Client: This site on a gammaproteobacterial PIN domain nuclease mixes oily side chains with acidic ones, mostly on helices. How does a nanobody cover the first kind without paying too much to strip water from the second?

The target sequence is MKTVVIDTNALISFLTDRNPEQQDKIASLLQDAAELRITVLIHHHVLSEFVYVLDSIYEIPKTSINAMISDLAEMPGIEFISSLDVATLLSLWPESVADYGDAMIVSASLAVKGSVIATFDKNLRKSLSRLNLNTFKMS

The starting nanobody is QVQLVESGGGLVRTGGSLRLSCAASGSDFSPGSMKWYRQAPGLQREWIATIFLFGRNLYASSVEGRFTGSRENEETVYLYLNNLEPEDTAVYYCEVKSTTTGEKYWGQGTQVTVSS

In silico complex, binder last:
Amino acid sequence: MKTVVIDTNALISFLTDRNPEQQDKIASLLQDAAELRITVLIHHHVLSEFVYVLDSIYEIPKTSINAMISDLAEMPGIEFISSLDVATLLSLWPESVADYGDAMIVSASLAVKGSVIATFDKNLRKSLSRLNLNTFKMS
Amino acid sequence: QVQLVESGGGLVRTGGSLRLSCAASGSDFSPGSMKWYRQAPGLQREWIATIFLFGRNLYASSVEGRFTGSRENEETVYLYLNNLEPEDTAVYYCEVKSTTTGEKYWGQGTQVTVSS
């Protein structure tokens, strides 16, 4: 069974209509999770960034953001994680992974054996390639 | 007190269609996402669809492309069952979670029977 770590942009793409193609791909991923074909991990920092972006940039009411997160928490195959390996994080950031949030996600994935990262972000994908880490291929 | 009522079940031939509805009501109740499950005789309850307040609906692979969910309003959702097969015979249940308390509610179910 595959374990997939998603980044903040993937989560935003599912819950907004700004990119229908990305939304469809994440919906397929979450359907696989709901059928327990994969496990999707959401790191607590991803949730924090998600809340900030929706509240501060999209100006979505906090009650609506709460409802979105509640919906995610009810899905089979979705797990929230809070791992923090400071040594690994600092070994990645900023030299190997320039964005701190991305480095948190990479560090979290490395702590889960066999996990892969699902992302639409070109910079993060380049960083993963340089680290010889595979991304999850979204259909 | 919260009430959750499924309806729209019935007997149809293979290839037929039905529309199920799930209506939630109650004072001091704010429904969240609504989920559809089904239970065939002798089997465990199977998740088949989630109709979110936000985002896209999700479907089990066994029904994807044939079943379509929609939301009429915060309290009422539908499940359109198309191209029905005998294996779809089951009692169909709706589940809703309160956005304020986190409590889950179930209806009594609606029977769908698909004949050959």

Consultant: Every structure and outcome here is computed, with no binding measurements behind it. Numbering runs sequentially along each chain, not by an antibody scheme.

Initially, the binder's CDR2 lays Phe52, Phe54 and Leu58 over a patch including the target's Phe14, Met68 and Met75. Binder Ser33 hydrogen-bonds to target Asp71, and binder lysines 35, 97 and 104 pair with target Glu74. Each variant is compared with the template, the best design so far.

Client: Is the Leu53Met variant worse at binding than the template?

Consultant: No, it is predicted to be about equivalent, so the template stays. This CDR2 leucine only grazes the target's Ala67, and methionine only grazes Asp71. Neither appears to contribute much here.

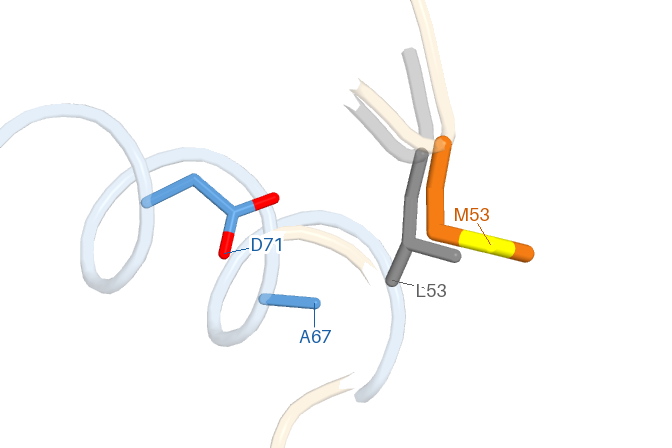
Leu53Met near target Ala67 and Asp71, with the old side chain gray, the new one orange and target residues blue. The close-ups each come from a single predicted structure, whose polar contacts are dashed; the description keeps to bonds found in a majority of the models.

Client: Could Ser33Lys/Tyr59Lys/Lys97Thr boost binding?

Consultant: No, it is expected to reduce binding, and is dropped. In the template, Ser33 in CDR1 bonds to target Asp71, the Tyr59 backbone in CDR2 to Gln31, and Lys97 in CDR3 to Glu74. The variant has no reliable placement. Losing that salt bridge could hurt, but no mutation can be singled out.

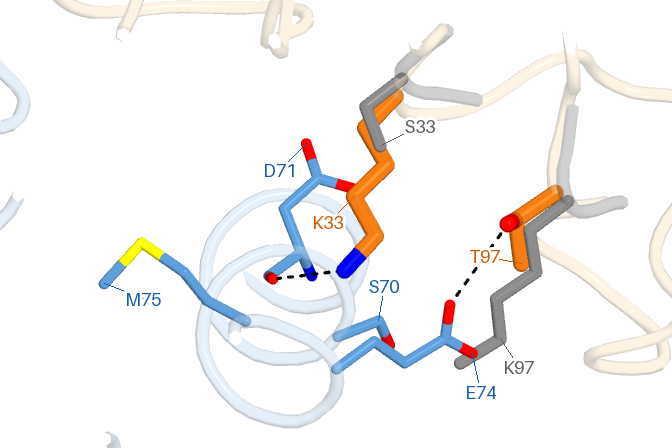
Ser33Lys and Lys97Thr with target Ser70, Asp71, Glu74 and Met75.

Client: Does Phe52Tyr/Phe54Arg/Leu58Gly sacrifice binding strength?

Consultant: Yes, predicted strength falls, and the template stands. Phe52 rests on the target's Phe14, Asp71 and Met75, Phe54 on Ser64 and Met68, and Leu58 on Phe14, Ala27, Leu30, Gln31 and Met75. The variant finds no convincing pose, plausibly because adding a hydroxyl and a charge while deleting a side chain spoils this oily face.

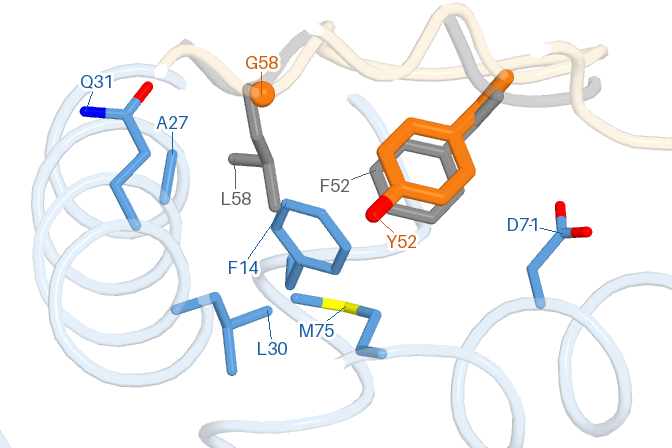
Phe52Tyr and Leu58Gly, laid onto the template's pose, with target Phe14, Ala27, Leu30, Gln31, Asp71 and Met75.

Client: Does Ser33Asp give the target a stronger partner?

Consultant: No, a weaker one is predicted, with no trustworthy pose, so serine stays. Its hydroxyl bonds to the target's Asp71, whereas aspartate would bring one negative charge up against another. Repulsion is the likely explanation.

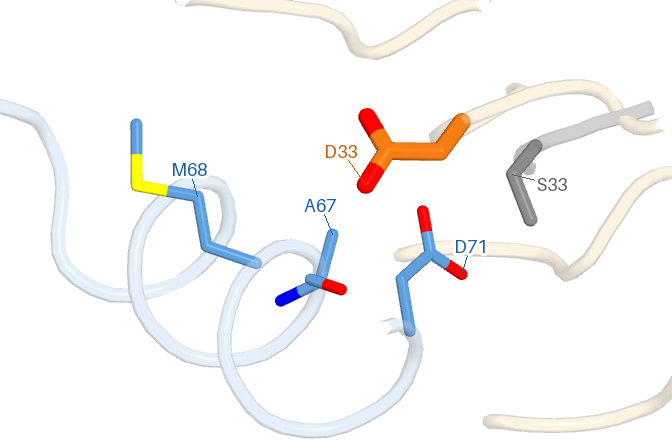
Ser33Asp with target Ala67, Met68 and Asp71.

Client: True or false: Leu58Phe/Tyr59Asn/Lys104Gly would favor binding.

Consultant: False; it is predicted to disfavor binding, and is set aside. The mutations touch Leu58's broad nonpolar contact, the residue whose backbone bonds to target Gln31, and a CDR3 salt bridge to Glu74. Phenylalanine may be too bulky for the leucine's niche, but without a dependable pose the cause stays open.

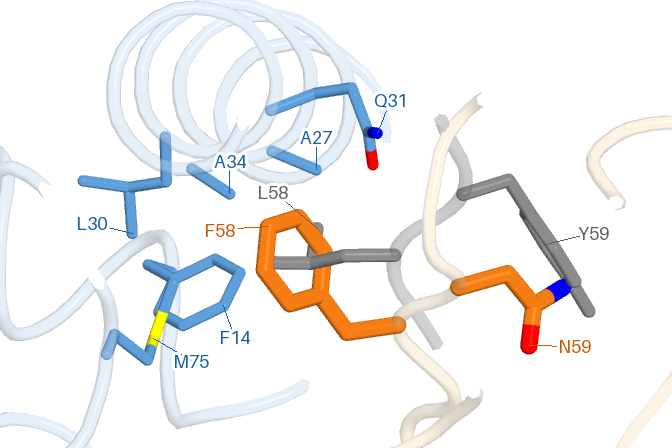
Leu58Phe and Tyr59Asn with target Phe14, Ala27, Leu30, Gln31, Ala34 and Met75.

Client: Tell me what Phe54Leu does to affinity.

Consultant: It raises predicted affinity, and this variant becomes the template. Phenylalanine lies against the target's Ser64 and Met68; leucine keeps Met68 and exchanges Ser64 for Ile60. A smaller, branched hydrocarbon seems to fit these nonpolar neighbors more comfortably than a flat ring.

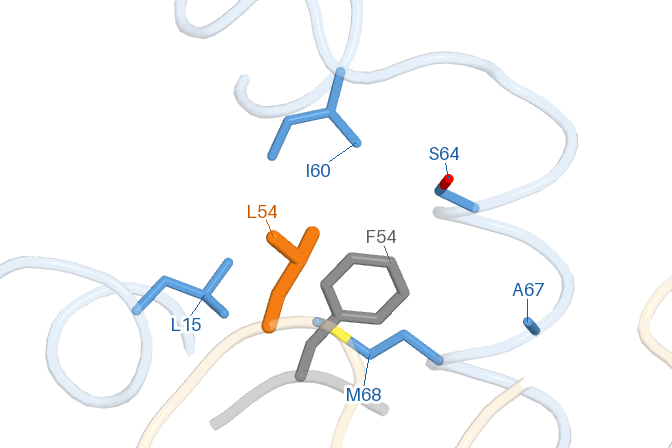
Phe54Leu with target Leu15, Ile60, Ser64, Ala67 and Met68.

Client: Is the Leu53Ile variant worse at binding than this template?

Consultant: No, it is modelled as roughly equal, and leucine remains. Leu53 has no consistent target contact here, and isoleucine just brushes Ala67. As with methionine, swapping similar hydrocarbon bulk at the rim appears to matter little.

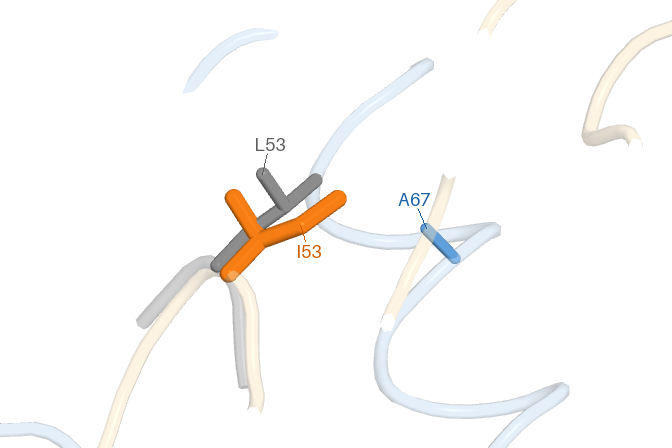
Leu53Ile with target Ala67.

Client: Could Arg56Ser boost binding?

Consultant: No, it is expected to reduce binding sharply, so the template is unchanged. This CDR2 arginine lies along the target's Phe14, Gln23 and Ala27, hydrogen-bonds to Gln23 and pairs with Asp24. With serine the nanobody cannot be placed reliably. In this setting, losing the arginine's reach and charge apparently goes uncompensated.

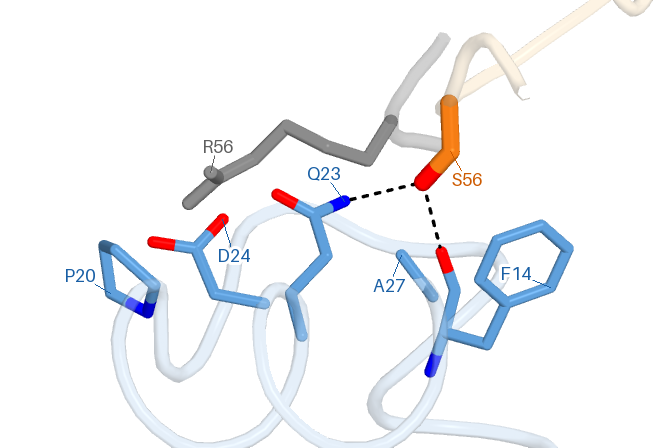
Arg56Ser with target Phe14, Pro20, Gln23, Asp24 and Ala27.

Client: Does Lys97Arg sacrifice binding strength?

Consultant: Yes, a great deal of predicted strength is lost, and lysine stays. Lys97 both leans on the target's Glu74 and forms a salt bridge with it. Arginine keeps the charge yet yields no credible pose. Its broad, flat end may not fit, though the contacts do not settle that.

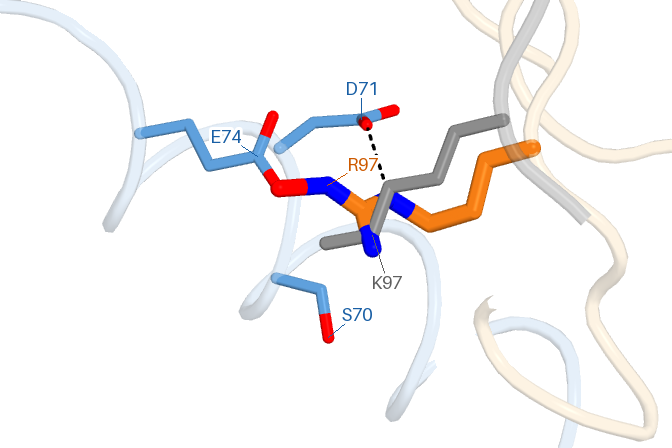
Lys97Arg with target Ser70, Asp71 and Glu74.

Client: Does Phe52Tyr alone give the target a stronger partner?

Consultant: No, a far weaker one is predicted, and it is discarded. The template's ring sits against target Phe14 and Asp71, while the variant has no reliable pose. Only a hydroxyl is added, which suggests that this spot lacks either room or a bonding partner for it.

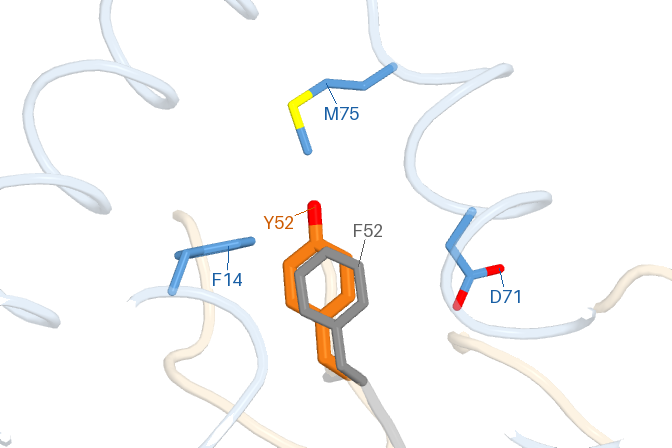
Phe52Tyr with target Phe14, Asp71 and Met75.

Client: True or false: Phe52Ile/Leu54Trp/Thr99Tyr would favor binding.

Consultant: False; it is predicted to disfavor binding strongly, and the template holds. The variant removes the ring beside target Phe14, enlarges the residue against Ile60 and Met68, and puts tyrosine where CDR3's Thr99 meets Ala67. No convincing pose emerges. Poor shape matching is plausible, but the effects cannot be separated.

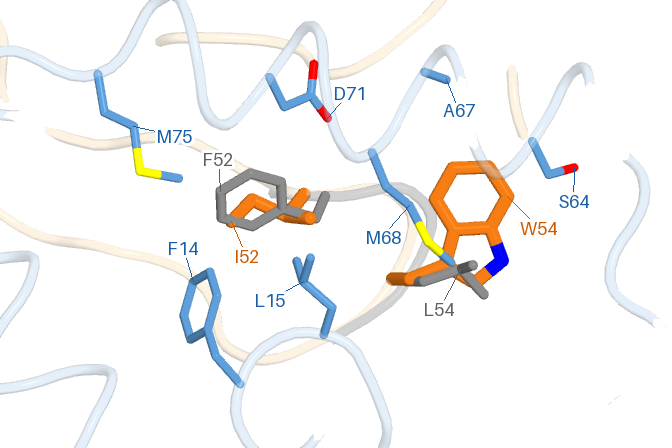
Leu54Trp and Phe52Ile with target Phe14, Leu15, Ser64, Ala67, Met68, Asp71 and Met75.

Client: Tell me what Arg56Ser/Asn57Thr/Lys104His does to affinity.

Consultant: It raises computed affinity, and all three mutations enter the template. Ser56 gives up arginine's bonds to target Asp24 and Gln23, but still touches Gln23 and Phe14 and now hydrogen-bonds to Phe14's backbone. Position 57 shifts from grazing Gln31 to grazing Ala27, and His104 only brushes Glu74, without lysine's salt bridge. Elsewhere, binder Phe52 gains target Leu15, and Ser33 adds packing and a backbone hydrogen bond with Asp71.

The nanobody seems to settle more closely. Since Arg56Ser alone is predicted to be far worse, its effect evidently depends on one or both companions; their slight contacts do not explain how.

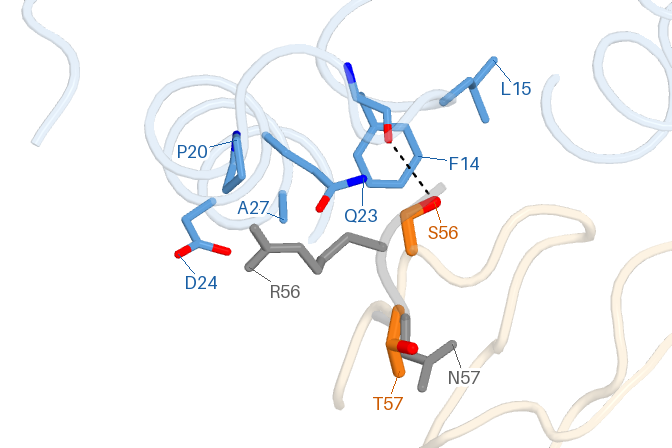
Arg56Ser and Asn57Thr with target Phe14, Leu15, Pro20, Gln23, Asp24 and Ala27.

Client: Is the Ser33Ala variant worse at binding than this template?

Consultant: No, it is predicted to be far better, and becomes the template. Alanine loses the hydroxyl's bond to target Asp71 but keeps the backbone bond and the packing. Binder Phe52 gains Leu72, while Ser56 loses touch with Gln23. Perhaps the hydroxyl costs more to strip of water than its bond repays, so a small, neutral methyl suits this close approach.

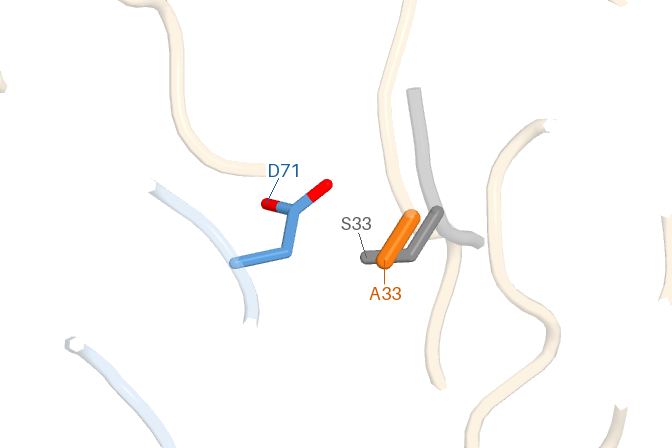
Ser33Ala with target Asp71.

Client: Could Leu54Phe boost binding now?

Consultant: No, it is expected to reduce binding, so leucine is kept. Leucine here touches only the target's Met68, while phenylalanine also reaches Leu15, Thr16, Asp17 and Ile60. Binder Lys35 regains its salt bridge to Glu74, and Trp47 and Thr50 meet Met75. However, Trp47 loses target Ala34, Leu58 loses Ala27, and Ser61 loses its backbone bond to Glu35. The ring may tilt the nanobody off those supports, so extra contacts need not mean a better fit.

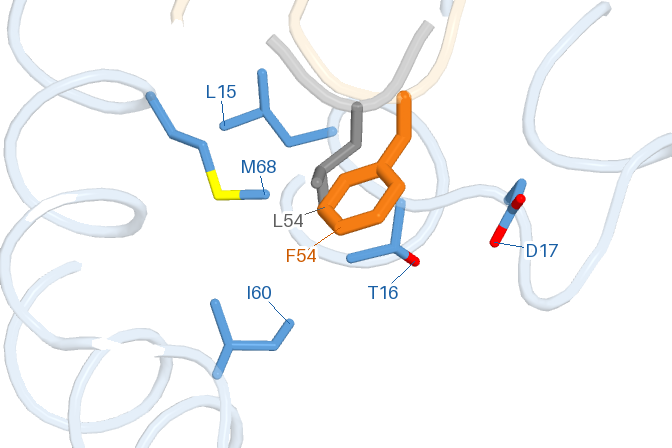
Leu54Phe with target Leu15, Thr16, Asp17, Ile60 and Met68.

Client: Does Leu53Pro/Leu58Val/Lys97Leu sacrifice binding strength?

Consultant: Yes, predicted strength drops, and the template stays. Leu53 now rests on target Ser64 and Met68, and proline keeps only Met68. Val58 retains leucine's partners except Ala27, and Leu97 touches Glu74 without a salt bridge. New contacts from binder Lys35 to Glu74, Leu54 to Thr16 and Ser56 to Gln23 apparently do not compensate. Any of the mutations could be responsible.

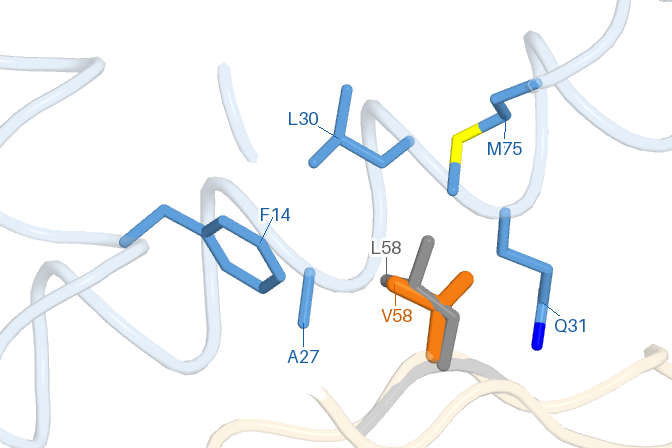
Leu58Val with target Phe14, Ala27, Leu30, Gln31 and Met75.

Client: Which design is best overall?

Consultant: The one carrying Ser33Ala/Phe54Leu/Arg56Ser/Asn57Thr/Lys104His. It is predicted to bind far better than the start, and its interface is modelled with confidence.

Its sequence is QVQLVESGGGLVRTGGSLRLSCAASGSDFSPGAMKWYRQAPGLQREWIATIFLLGSTLYASSVEGRFTGSRENEETVYLYLNNLEPEDTAVYYCEVKSTTTGEHYWGQGTQVTVSS

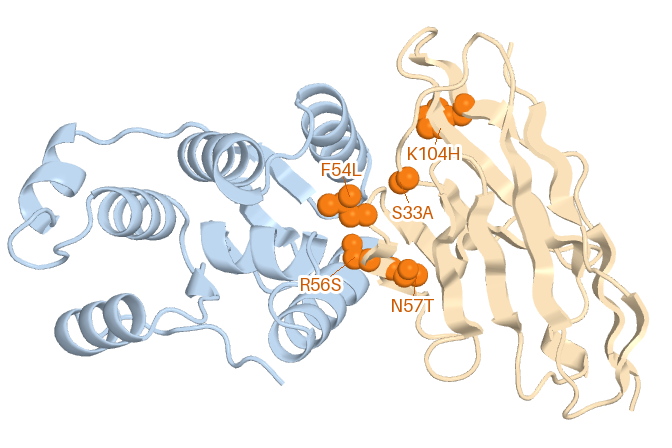
The final complex, with the target pale blue, the binder pale orange and side chains that differ from the start as orange spheres.

Client: What does this target want from a binder?

Consultant: The predictions favor a closely fitted nonpolar CDR2: phenylalanine at 52 against target Phe14, Leu15, Asp71 and Leu72, leucine at 54 on Met68, and leucine at 58 spanning Phe14 to Met75. Leucine 58 is only ever replaced alongside other mutations, so its case is less direct. Position 53 tolerates similar oily residues in the earlier templates.

Around that core, they favor alanine at 33, with its backbone bonding to target Asp71, and lysine at 97 paired with Glu74. Serine at 56 is favored only in the company of Thr57 and His104. Binder Trp47 covers target Ala34, Tyr59 and Glu64 bond to Gln31, and Ser61 bonds to Glu35.

They disfavor an acid at 33, tyrosine at 52, phenylalanine at 54 and arginine at 97. Here, snug shape and backbone hydrogen bonds appear to count for more than accumulating salt bridges.